Client: The target is a Knr4/Smi1-like domain-containing protein from Actinomycetes: MNAPASERELRDLEAALGQSLPRALRELLLVSDGVVDADGTDVVWSAEHIGLTNAEFRGSADFRMLYMPFDALVFFGDNGGGDQFAAVRTPERDDVFVWDHENDSRTWVAARLETYLRGALSRPGEDWYR

The starting antibody Fv, numbered sequentially along each chain, is: VH: QVQLQESGPGLVKPSETLSLTCTVSGFSVSSSFWHWVRQAPGKGLEWLGVIYGEGRTAYNTPFTSRLTISVDTSKNQFSLKLSSVTAADTAVYYCARLVHLGALHWGQGTLVTVSS VL: EIVLTQSPDFQSVTPKEKVTITCRASQSVSSFLHWYQQKPDQSPKLLIKHASTLQSGIPSRFSGSGSGTDFTLTINSLEAEDAATYYCQQSHDFPYTFGQGTKLEIK

Predicted starting complex, target first:
Amino acid sequence: MNAPASERELRDLEAALGQSLPRALRELLLVSDGVVDADGTDVVWSAEHIGLTNAEFRGSADFRMLYMPFDALVFFGDNGGGDQFAAVRTPERDDVFVWDHENDSRTWVAARLETYLRGALSRPGEDWYR
Amino acid sequence: QVQLQESGPGLVKPSETLSLTCTVSGFSVSSSFWHWVRQAPGKGLEWLGVIYGEGRTAYNTPFTSRLTISVDTSKNQFSLKLSSVTAADTAVYYCARLVHLGALHWGQGTLVTVSS
Amino acid sequence: EIVLTQSPDFQSVTPKEKVTITCRASQSVSSFLHWYQQKPDQSPKLLIKHASTLQSGIPSRFSGSGSGTDFTLTINSLEAEDAATYYCQQSHDFPYTFGQGTKLEIK
């Protein structure tokens, strides 16, 4: 369990993203600033990590060279092997998708964050969402 | 603890090909963006190009006809070849790894002099 | 191509004082602007990434600010080892481009 993110940190993150976080994610971060599984994988990143990673995905020249745009997604966690999980924010939805770093696919995983967390935390070290 | 070390001839004759290798330790060459940047003596920094893994490249426009960047995964190295060099290509050449958001971690640099 | 213009080109500075270096981009680079320190005969060293994020191992007297076209590197309480040339670099678009550099000397 990490120390909680502050309300100020989350407001700064939302301002940087230009949109609100999914409510469940925001509430989780106010309890724990990130969530790590038994294998040490950041299944939910800290608020700072979320901000930096989404800025890279959305705006860096390097990512534009390789991938389709990420502006509709907010990434918040990973599987320890390069795949990363996101909520859809344009339109605003609670669905969780996984981005496959090897082929740029964006595939539905769960209807909401709680379902994602049960999968990720109950089966550490597995690609449970496949 | 990623370390980058440039190597290659320090002297190249005009019209020949400048060839440099960057040896990577502490990180797999196939899993990052690898850049080349140069700095003529007493001058500023000039970006040459980038390669990701084994395939995709982007080159700075003046160099598109002369520059090749490539990767050798078996030796954990990436390389630069610059053809048809002139004295204007005399510079310290740096290899660099993308750290985050386009910020770079630099090797030590190697001086290449183009002279008869 | 995005041109980065630094100011000043050169500054002689008294130890313990605050130093401000600016970088202006010819078009918006969002926050994809980075600062490097280069000492004679050394490679550039990353100080600040993404406009304001301090790189691990860099003293807290260094800070960065700005977004869009106007960026600032600040050194609070300058120390003798801070004598160097400083460069900004953008990564918003290829080609990556660098400012012309700002040389700081100690009085």
């Amino acid at each position: 369990m990490n120390a909680p993110a502050s309300e100020r940190e989350l407001r700064d993150l939302e301002a940087a993203l230009g949109q609100s976080l999914p409510r469940a994610l925001r509430e989780l971060l106010l309890v724990s600033d990130g969530v790590v599984d038994a294998d040490g994988t950041d299944v939910v990143w800290s608020a700072e990590h979320i901000g930096l990673t989404n800025a890279e995905f959305r705006g860096s020249a390097d990512f534009r060279m390789l991938y389709m745009p990420f502006d509709a997604l907010v990434f918040f966690g990973d599987n320890g092997g390069g795949d990363q999980f996101a909520a859809v924010r344009t339109p605003e939805r609670d669905d969780v998708f996984v981005w496959d770093h090897e082929n740029d696919s964006r595939t539905w995983v769960a209807a909401r964050l709680e379902t994602y967390l049960r999968g990720a935390l109950s089966r550490p070290g597995e690609d449970w969402y496949r | 603890q990623v370390q980058l070390q440039e190597s290659g001839p320090g002297l190249v004759k005009p019209s020949e090909t400048l060839s440099l290798t960057c040896t990577v330790s502490g990180f797999s060459v196939s899993s990052s963006f690898w850049h080349w940047v140069r700095q003529a003596p007493g001058k500023g920094l000039e970006w040459l190009g980038v390669i990701y893994g084994e395939g995709r490249t982007a080159y700075n426009t003046p160099f598109t006809s002369r520059l090749t960047i490539s990767v050798d995964t078996s030796k954990n190295q990436f390389s630069l070849k610059l053809s048809s060099v002139t004295a204007a290509d005399t510079a310290v050449y740096y290899c660099a790894r993308l750290v985050h958001l386009g910020a770079l971690h630099w090797g030590q640099g190697t001086l290449v002099t183009v002279s008869s | 191509e995005i041109v980065l213009t630094q100011s000043p080109d050169f500054q002689s500075v008294t130890p313990k004082e605050k130093v401000t270096i600016t970088c202006r981009a010819s078009q918006s680079v969002s926050s994809f602007l980075h600062w490097y320190q280069q000492k004679p005969d050394q490679s550039p060293k990353l100080l600040i990434k993404h406009a304001s994020t301090l790189q691990s191992g860099i003293p807290s007297r260094f800070s960065g600010s700005g977004s869009g076209t106007d960026f600032t590197l600040t050194i609070n309480s300058l120390e003798a080892e801070d004598a160097a040339t400083y460069y900004c670099q953008q990564s918003h678009d290829f080609p990556y481009t660098f400012g012309q550099g700002t040389k700081l000397e100690i009085k």

Consultant: Structures and outcomes here all come from computer prediction, with nothing measured in a lab.

Client: What does light Phe94→Asn + Tyr96→His do?

Consultant: Predicted binding is reduced. In the template, the best design so far, light Phe94 rests against target Ala61, Asp62 and Met65, while light Tyr96 hydrogen-bonds to Asp62. The mutant has no reliable pose, but smaller polar side chains probably cover this patch poorly.

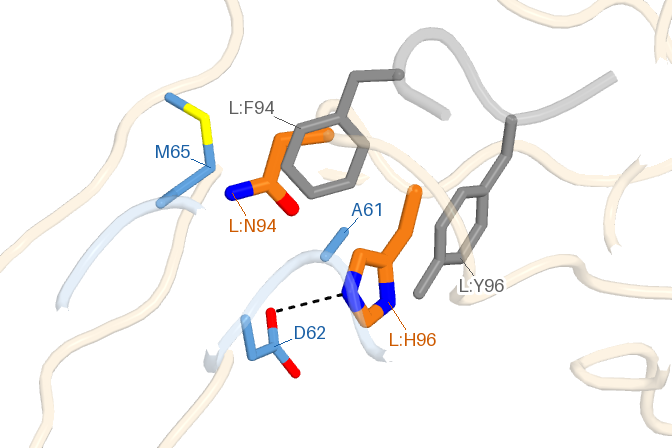
Light Phe94→Asn + Tyr96→His near target Ala61, Asp62 and Met65, with old side chains gray, new ones orange and target residues blue. Only one of the repeated predictions is pictured each time, with dashes for its possible hydrogen bonds; only those that persist from model to model count as bonds in the text.

Client: And heavy Arg56→His + light Asp93→Ile?

Consultant: That pair is predicted to impair binding. Heavy Arg56 hydrogen-bonds to the backbone of target Met65 and Leu66, and light Asp93 forms a salt bridge with target Arg64. The new contacts are uncertain, though histidine lacks arginine's reach and isoleucine cannot pair with a charge.

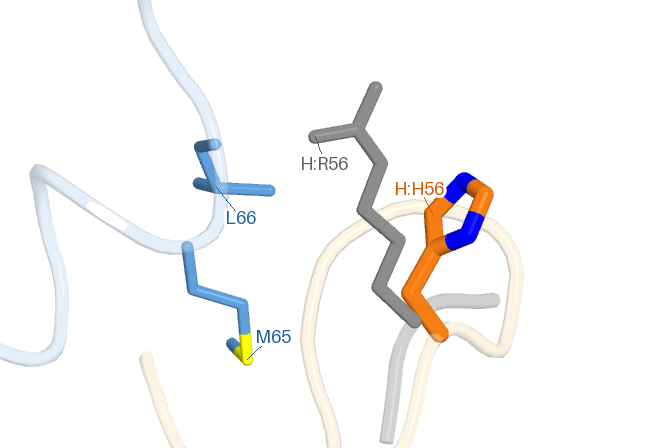
Heavy Arg56→His, overlaid on the template beside target Met65 and Leu66.

Client: What about heavy Arg56→Met + His100→Tyr + Leu101→Arg + light Tyr96→His?

Consultant: They are predicted to be harmful. Heavy Leu101 lies against target Ala55 and Glu56, its backbone bonding to Glu56, which heavy His100 only grazes. Disturbing that fit, or the hydrogen bonds of heavy Arg56 and light Tyr96, may be responsible, but the mutant cannot be placed with confidence.

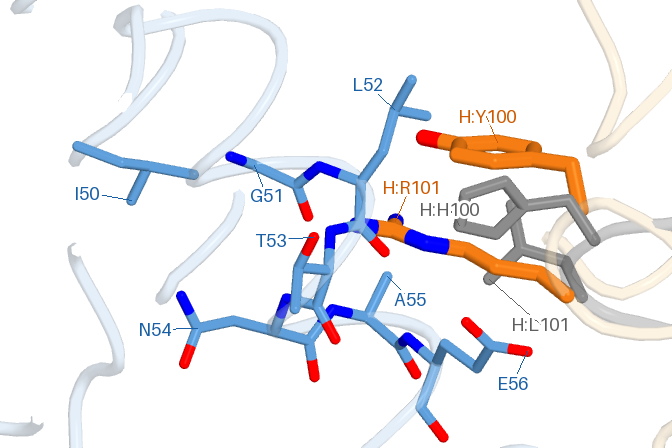
Heavy Leu101→Arg + His100→Tyr, overlaid on the template along target Ile50 to Glu56.

Client: Heavy Ala58→Trp + light His92→Pro?

Consultant: Predicted binding is reduced, with no dependable pose. Heavy Ala58 just brushes target Met65, and the backbone of light His92 bonds to target Arg64. Tryptophan could crowd the first site, or proline could distort the loop at the second.

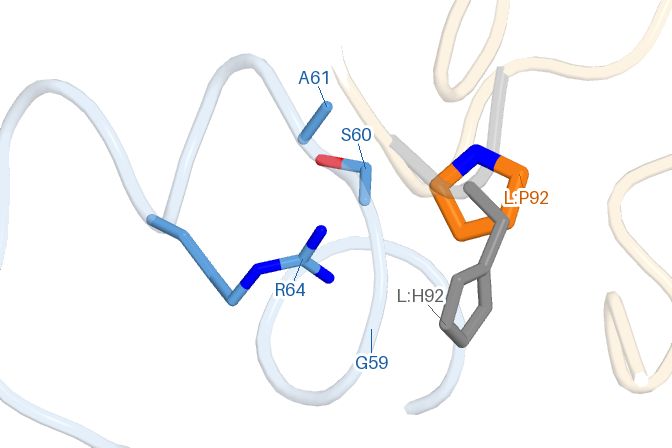
Light His92→Pro, overlaid on the template near target Gly59, Ser60, Ala61 and Arg64.

Client: How does heavy Tyr52→Ile + light Phe32→Ser fare?

Consultant: It is predicted to impair binding. Heavy Tyr52 leans on target Leu66, and light Phe32 covers target Ala55, Gly59 and Ser60. Such small residues leave a surface that plausibly suits a flat ring, although the mutant's own contacts are unresolved.

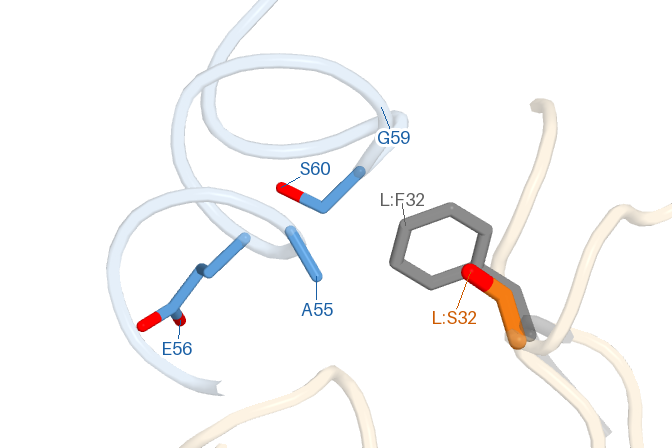
Light Phe32→Ser, overlaid on the template by target Ala55, Glu56, Gly59 and Ser60.

Client: And heavy Ala58→Leu + Leu101→Val + light Ser91→Ile + Phe94→Met?

Consultant: This set is predicted to be harmful. It reshapes the packing side chains at heavy 101 and light 94 and adds bulk near target Met65. Light Ser91 also shares a backbone-to-backbone hydrogen bond with target Ala61, a close approach that branched isoleucine might hinder. No trustworthy pose emerges to check that.

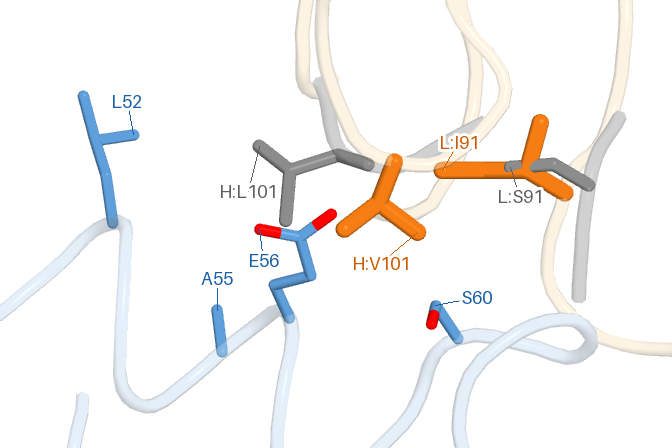
Heavy Leu101→Val + light Ser91→Ile, overlaid on the template near target Leu52, Ala55, Glu56 and Ser60.

Client: What of heavy Phe33→Ile + Leu98→Gln + light Phe94→Asn + Tyr96→His?

Consultant: Predicted binding is reduced. These template residues all meet target Asp62, and heavy Phe33 also presses on target Met65 and Leu66. The new arrangement is unclear, and since the light pair is already unfavorable by itself, the heavy changes cannot be judged.

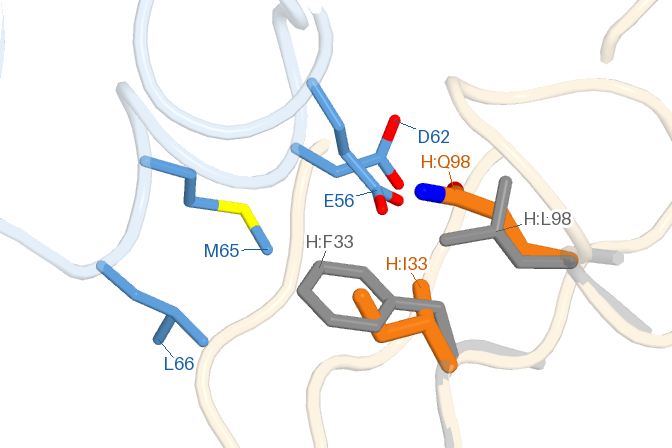
Heavy Phe33→Ile + Leu98→Gln, overlaid on the template near target Glu56, Asp62, Met65 and Leu66.

Client: Heavy Phe33→Leu + Arg56→Leu?

Consultant: Together they are predicted to impair binding. The leucines offer neither the ring that covers target Asp62, Met65 and Leu66 nor arginine's hydrogen bonds to the target backbone. Either loss could matter, and the pose is too uncertain to tell.

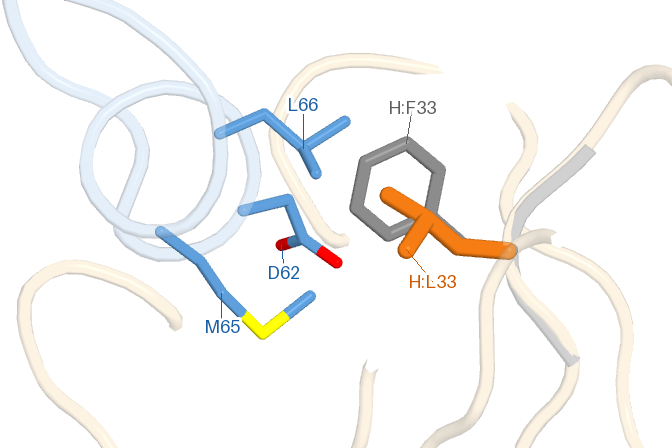
Heavy Phe33→Leu, overlaid on the template against target Asp62, Met65 and Leu66.

Client: How about heavy Tyr52→Phe + Arg56→Leu + Ala58→Asp + light His92→Val?

Consultant: Predicted binding is reduced, so the starting design remains the template. Without a clear pose, possible causes include losing heavy Arg56's hydrogen bonds and putting a charge near nonpolar target Met65. Heavy 52's contact with target Leu66 and light 92's with target Arg64 may also shift.

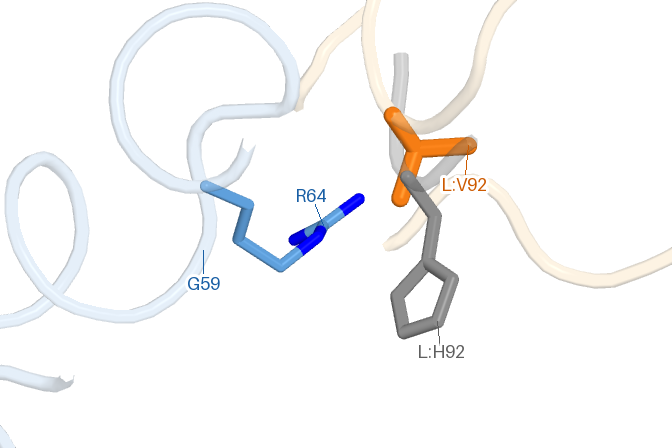
Light His92→Val with target Gly59 and Arg64.

Client: And heavy Phe33→Tyr + Glu54→Leu + light Thr53→Leu + Tyr96→Glu?

Consultant: Predicted binding is greatly improved, and this mutant becomes the template. Heavy Tyr33 still meets target Asp62 and Leu66, trades Met65 for Phe63 and Tyr67, and hydrogen-bonds to Tyr67, as its added hydroxyl allows. Heavy Leu54 settles against target Glu102, where glutamate had no stable contact and may have been repelled.

Elsewhere, heavy Tyr52 and Arg56 stop packing against target Leu66, respectively bonding to the target's His101 backbone and resting on its Tyr67. Heavy Leu101 picks up target Leu52, while light 53 loses its faint touch there. Light Glu96 replaces a hydrogen bond with a like charge beside target Asp62, so some of these changes may not be helping.

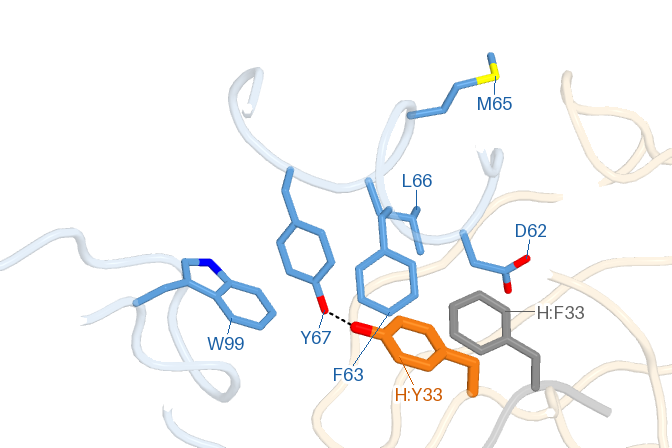
Heavy Phe33→Tyr among target Asp62, Phe63, Met65, Leu66, Tyr67 and Trp99.

Client: From there, what does heavy His35→Lys + light Asp93→Val do?

Consultant: It is predicted to improve binding, and both changes join the template. Heavy 35 turns a hydrogen bond with target Asp62 into a salt bridge, perhaps also offsetting the nearby charge of light Glu96. Light 93 gives up its salt bridge to target Arg64 and only skims Ala61.

Heavy Leu101 shifts from target Leu52 to Ala55, heavy Leu98 eases off target Asp62, and heavy Tyr52 loses its bond to the target backbone. The new charge pair plausibly outweighs these losses, though it is not tested alone.

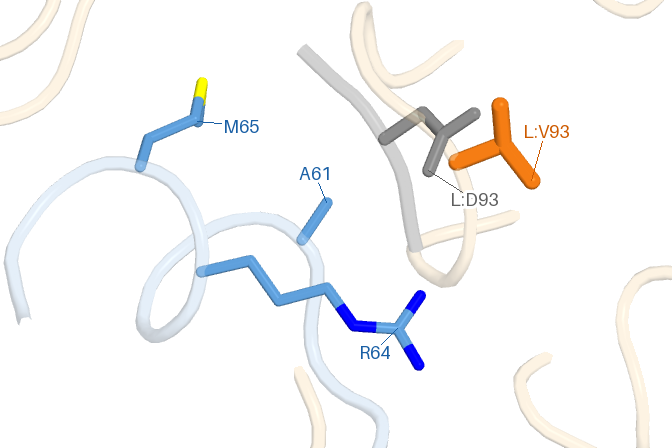
Light Asp93→Val near target Ala61, Arg64 and Met65.

Client: Heavy Ala58→Tyr + Leu98→Phe + Leu101→Asp + light Ser91→Phe?

Consultant: That is predicted to be very harmful, leaving no credible pose. Aspartate puts a negative charge where heavy Leu101 lay against target Ala55 and acidic Glu56. The added rings may overfill the lightly touching sites at heavy 58 and 98, or disrupt light 91's backbone bond with target Ala61.

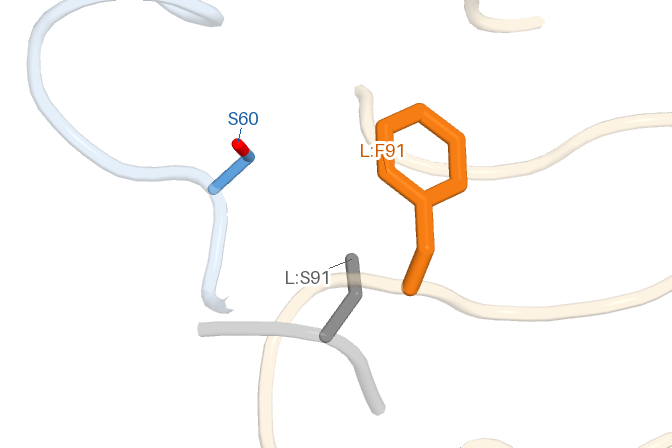
Light Ser91→Phe beside target Ser60.

Client: What about heavy Leu98→His + light His92→Tyr?

Consultant: Predicted binding is reduced. Heavy His98 hydrogen-bonds to target Glu56 and Asp62, which leucine hardly reached, and heavy His100 gains contact with target Leu52. Light 92 stays against target Gly59 but swaps its bond to that residue's backbone for one from its own backbone to target Arg64. These contacts do not readily explain the decline.

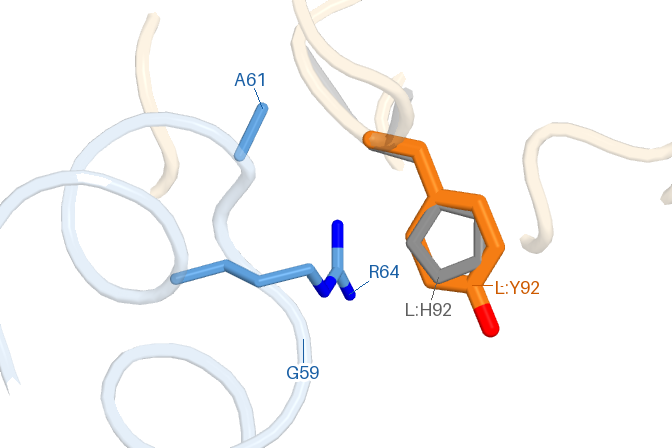
Light His92→Tyr with target Gly59, Ala61 and Arg64.

Client: And heavy Tyr52→Gln + Leu98→Asn?

Consultant: Predicted binding is essentially unchanged, and the template stays. Heavy 52 loses its hydrogen bond to target His101, keeping only glancing contacts, while heavy Asn98 gains one to target Glu56. The effects may cancel, or both may be small.

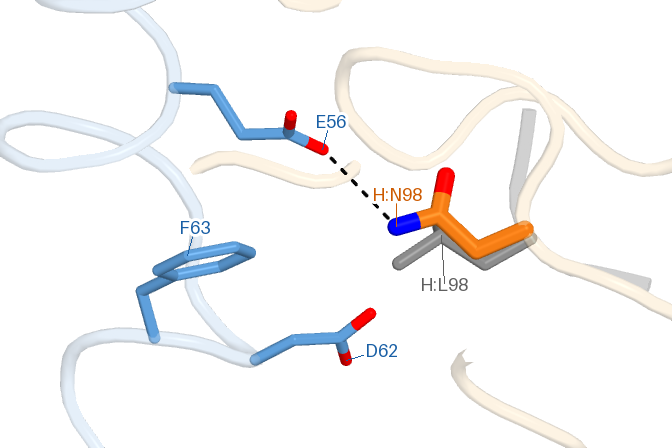
Heavy Leu98→Asn near target Glu56, Asp62 and Phe63.

Client: How does heavy Lys35→His + His100→Asp fare?

Consultant: It is predicted to impair binding severely. The salt bridge to target Asp62 reverts to a hydrogen bond, and heavy 100 loses its hydrogen bond to target Glu56. Heavy Tyr33 and Arg56 stop packing against target Tyr67, heavy Tyr52 and Arg56 return to target Leu66, and heavy Leu101 leaves target Ala55. Both changes make the binder more negative opposite acidic residues, a likely cause.

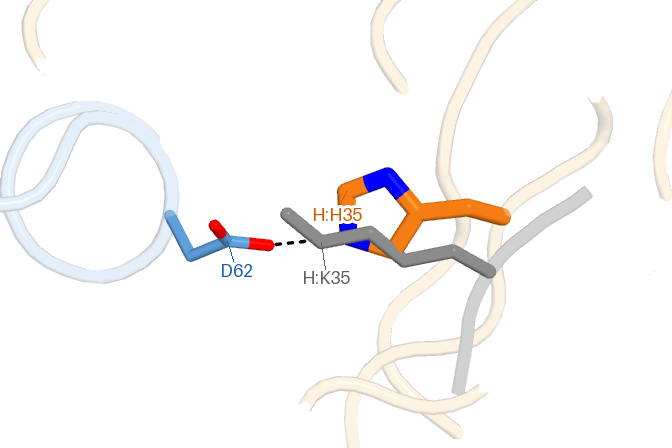
Heavy Lys35→His beside target Asp62.

Client: Which design comes out best overall?

Consultant: The one carrying heavy Phe33→Tyr + His35→Lys + Glu54→Leu + light Thr53→Leu + Asp93→Val + Tyr96→Glu. Its predicted binding is greatly improved over the start, with moderate confidence in the modelled interface. Its sequence is: VH: QVQLQESGPGLVKPSETLSLTCTVSGFSVSSSYWKWVRQAPGKGLEWLGVIYGLGRTAYNTPFTSRLTISVDTSKNQFSLKLSSVTAADTAVYYCARLVHLGALHWGQGTLVTVSS VL: EIVLTQSPDFQSVTPKEKVTITCRASQSVSSFLHWYQQKPDQSPKLLIKHASLLQSGIPSRFSGSGSGTDFTLTINSLEAEDAATYYCQQSHVFPETFGQGTKLEIK

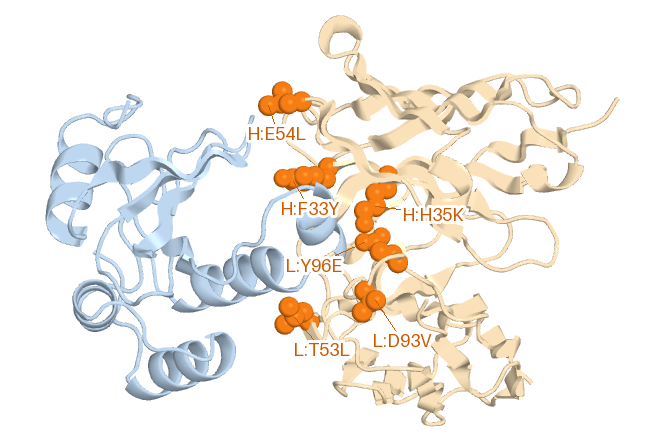
The whole final complex, with the target pale blue, the binder pale orange and side chains that differ from the start as orange spheres.

Client: So what does this target want from a binder?

Consultant: The predictions favor positive or hydrogen-bonding partners for its acids: heavy Lys35 for target Asp62 and heavy His100 for target Glu56. Around target Phe63, Leu66 and Tyr67, they favor side chains that both pack and hydrogen-bond, namely heavy Tyr33 and Arg56. Nonpolar cover comes from heavy Leu54 on target Glu102, heavy Leu101 and light Phe32 around target Ala55, and light Phe94 on target Met65. Small light Ser91 and polar light His92 hold the target backbone at Ala61 and Gly59.

They disfavor acids at heavy 100 and 101, losing the rings at light 32 and 94, and bulk at heavy 58 or light 91. Extra hydrogen bonds alone guarantee nothing. Every mutant combines changes, so each single-position preference remains an inference.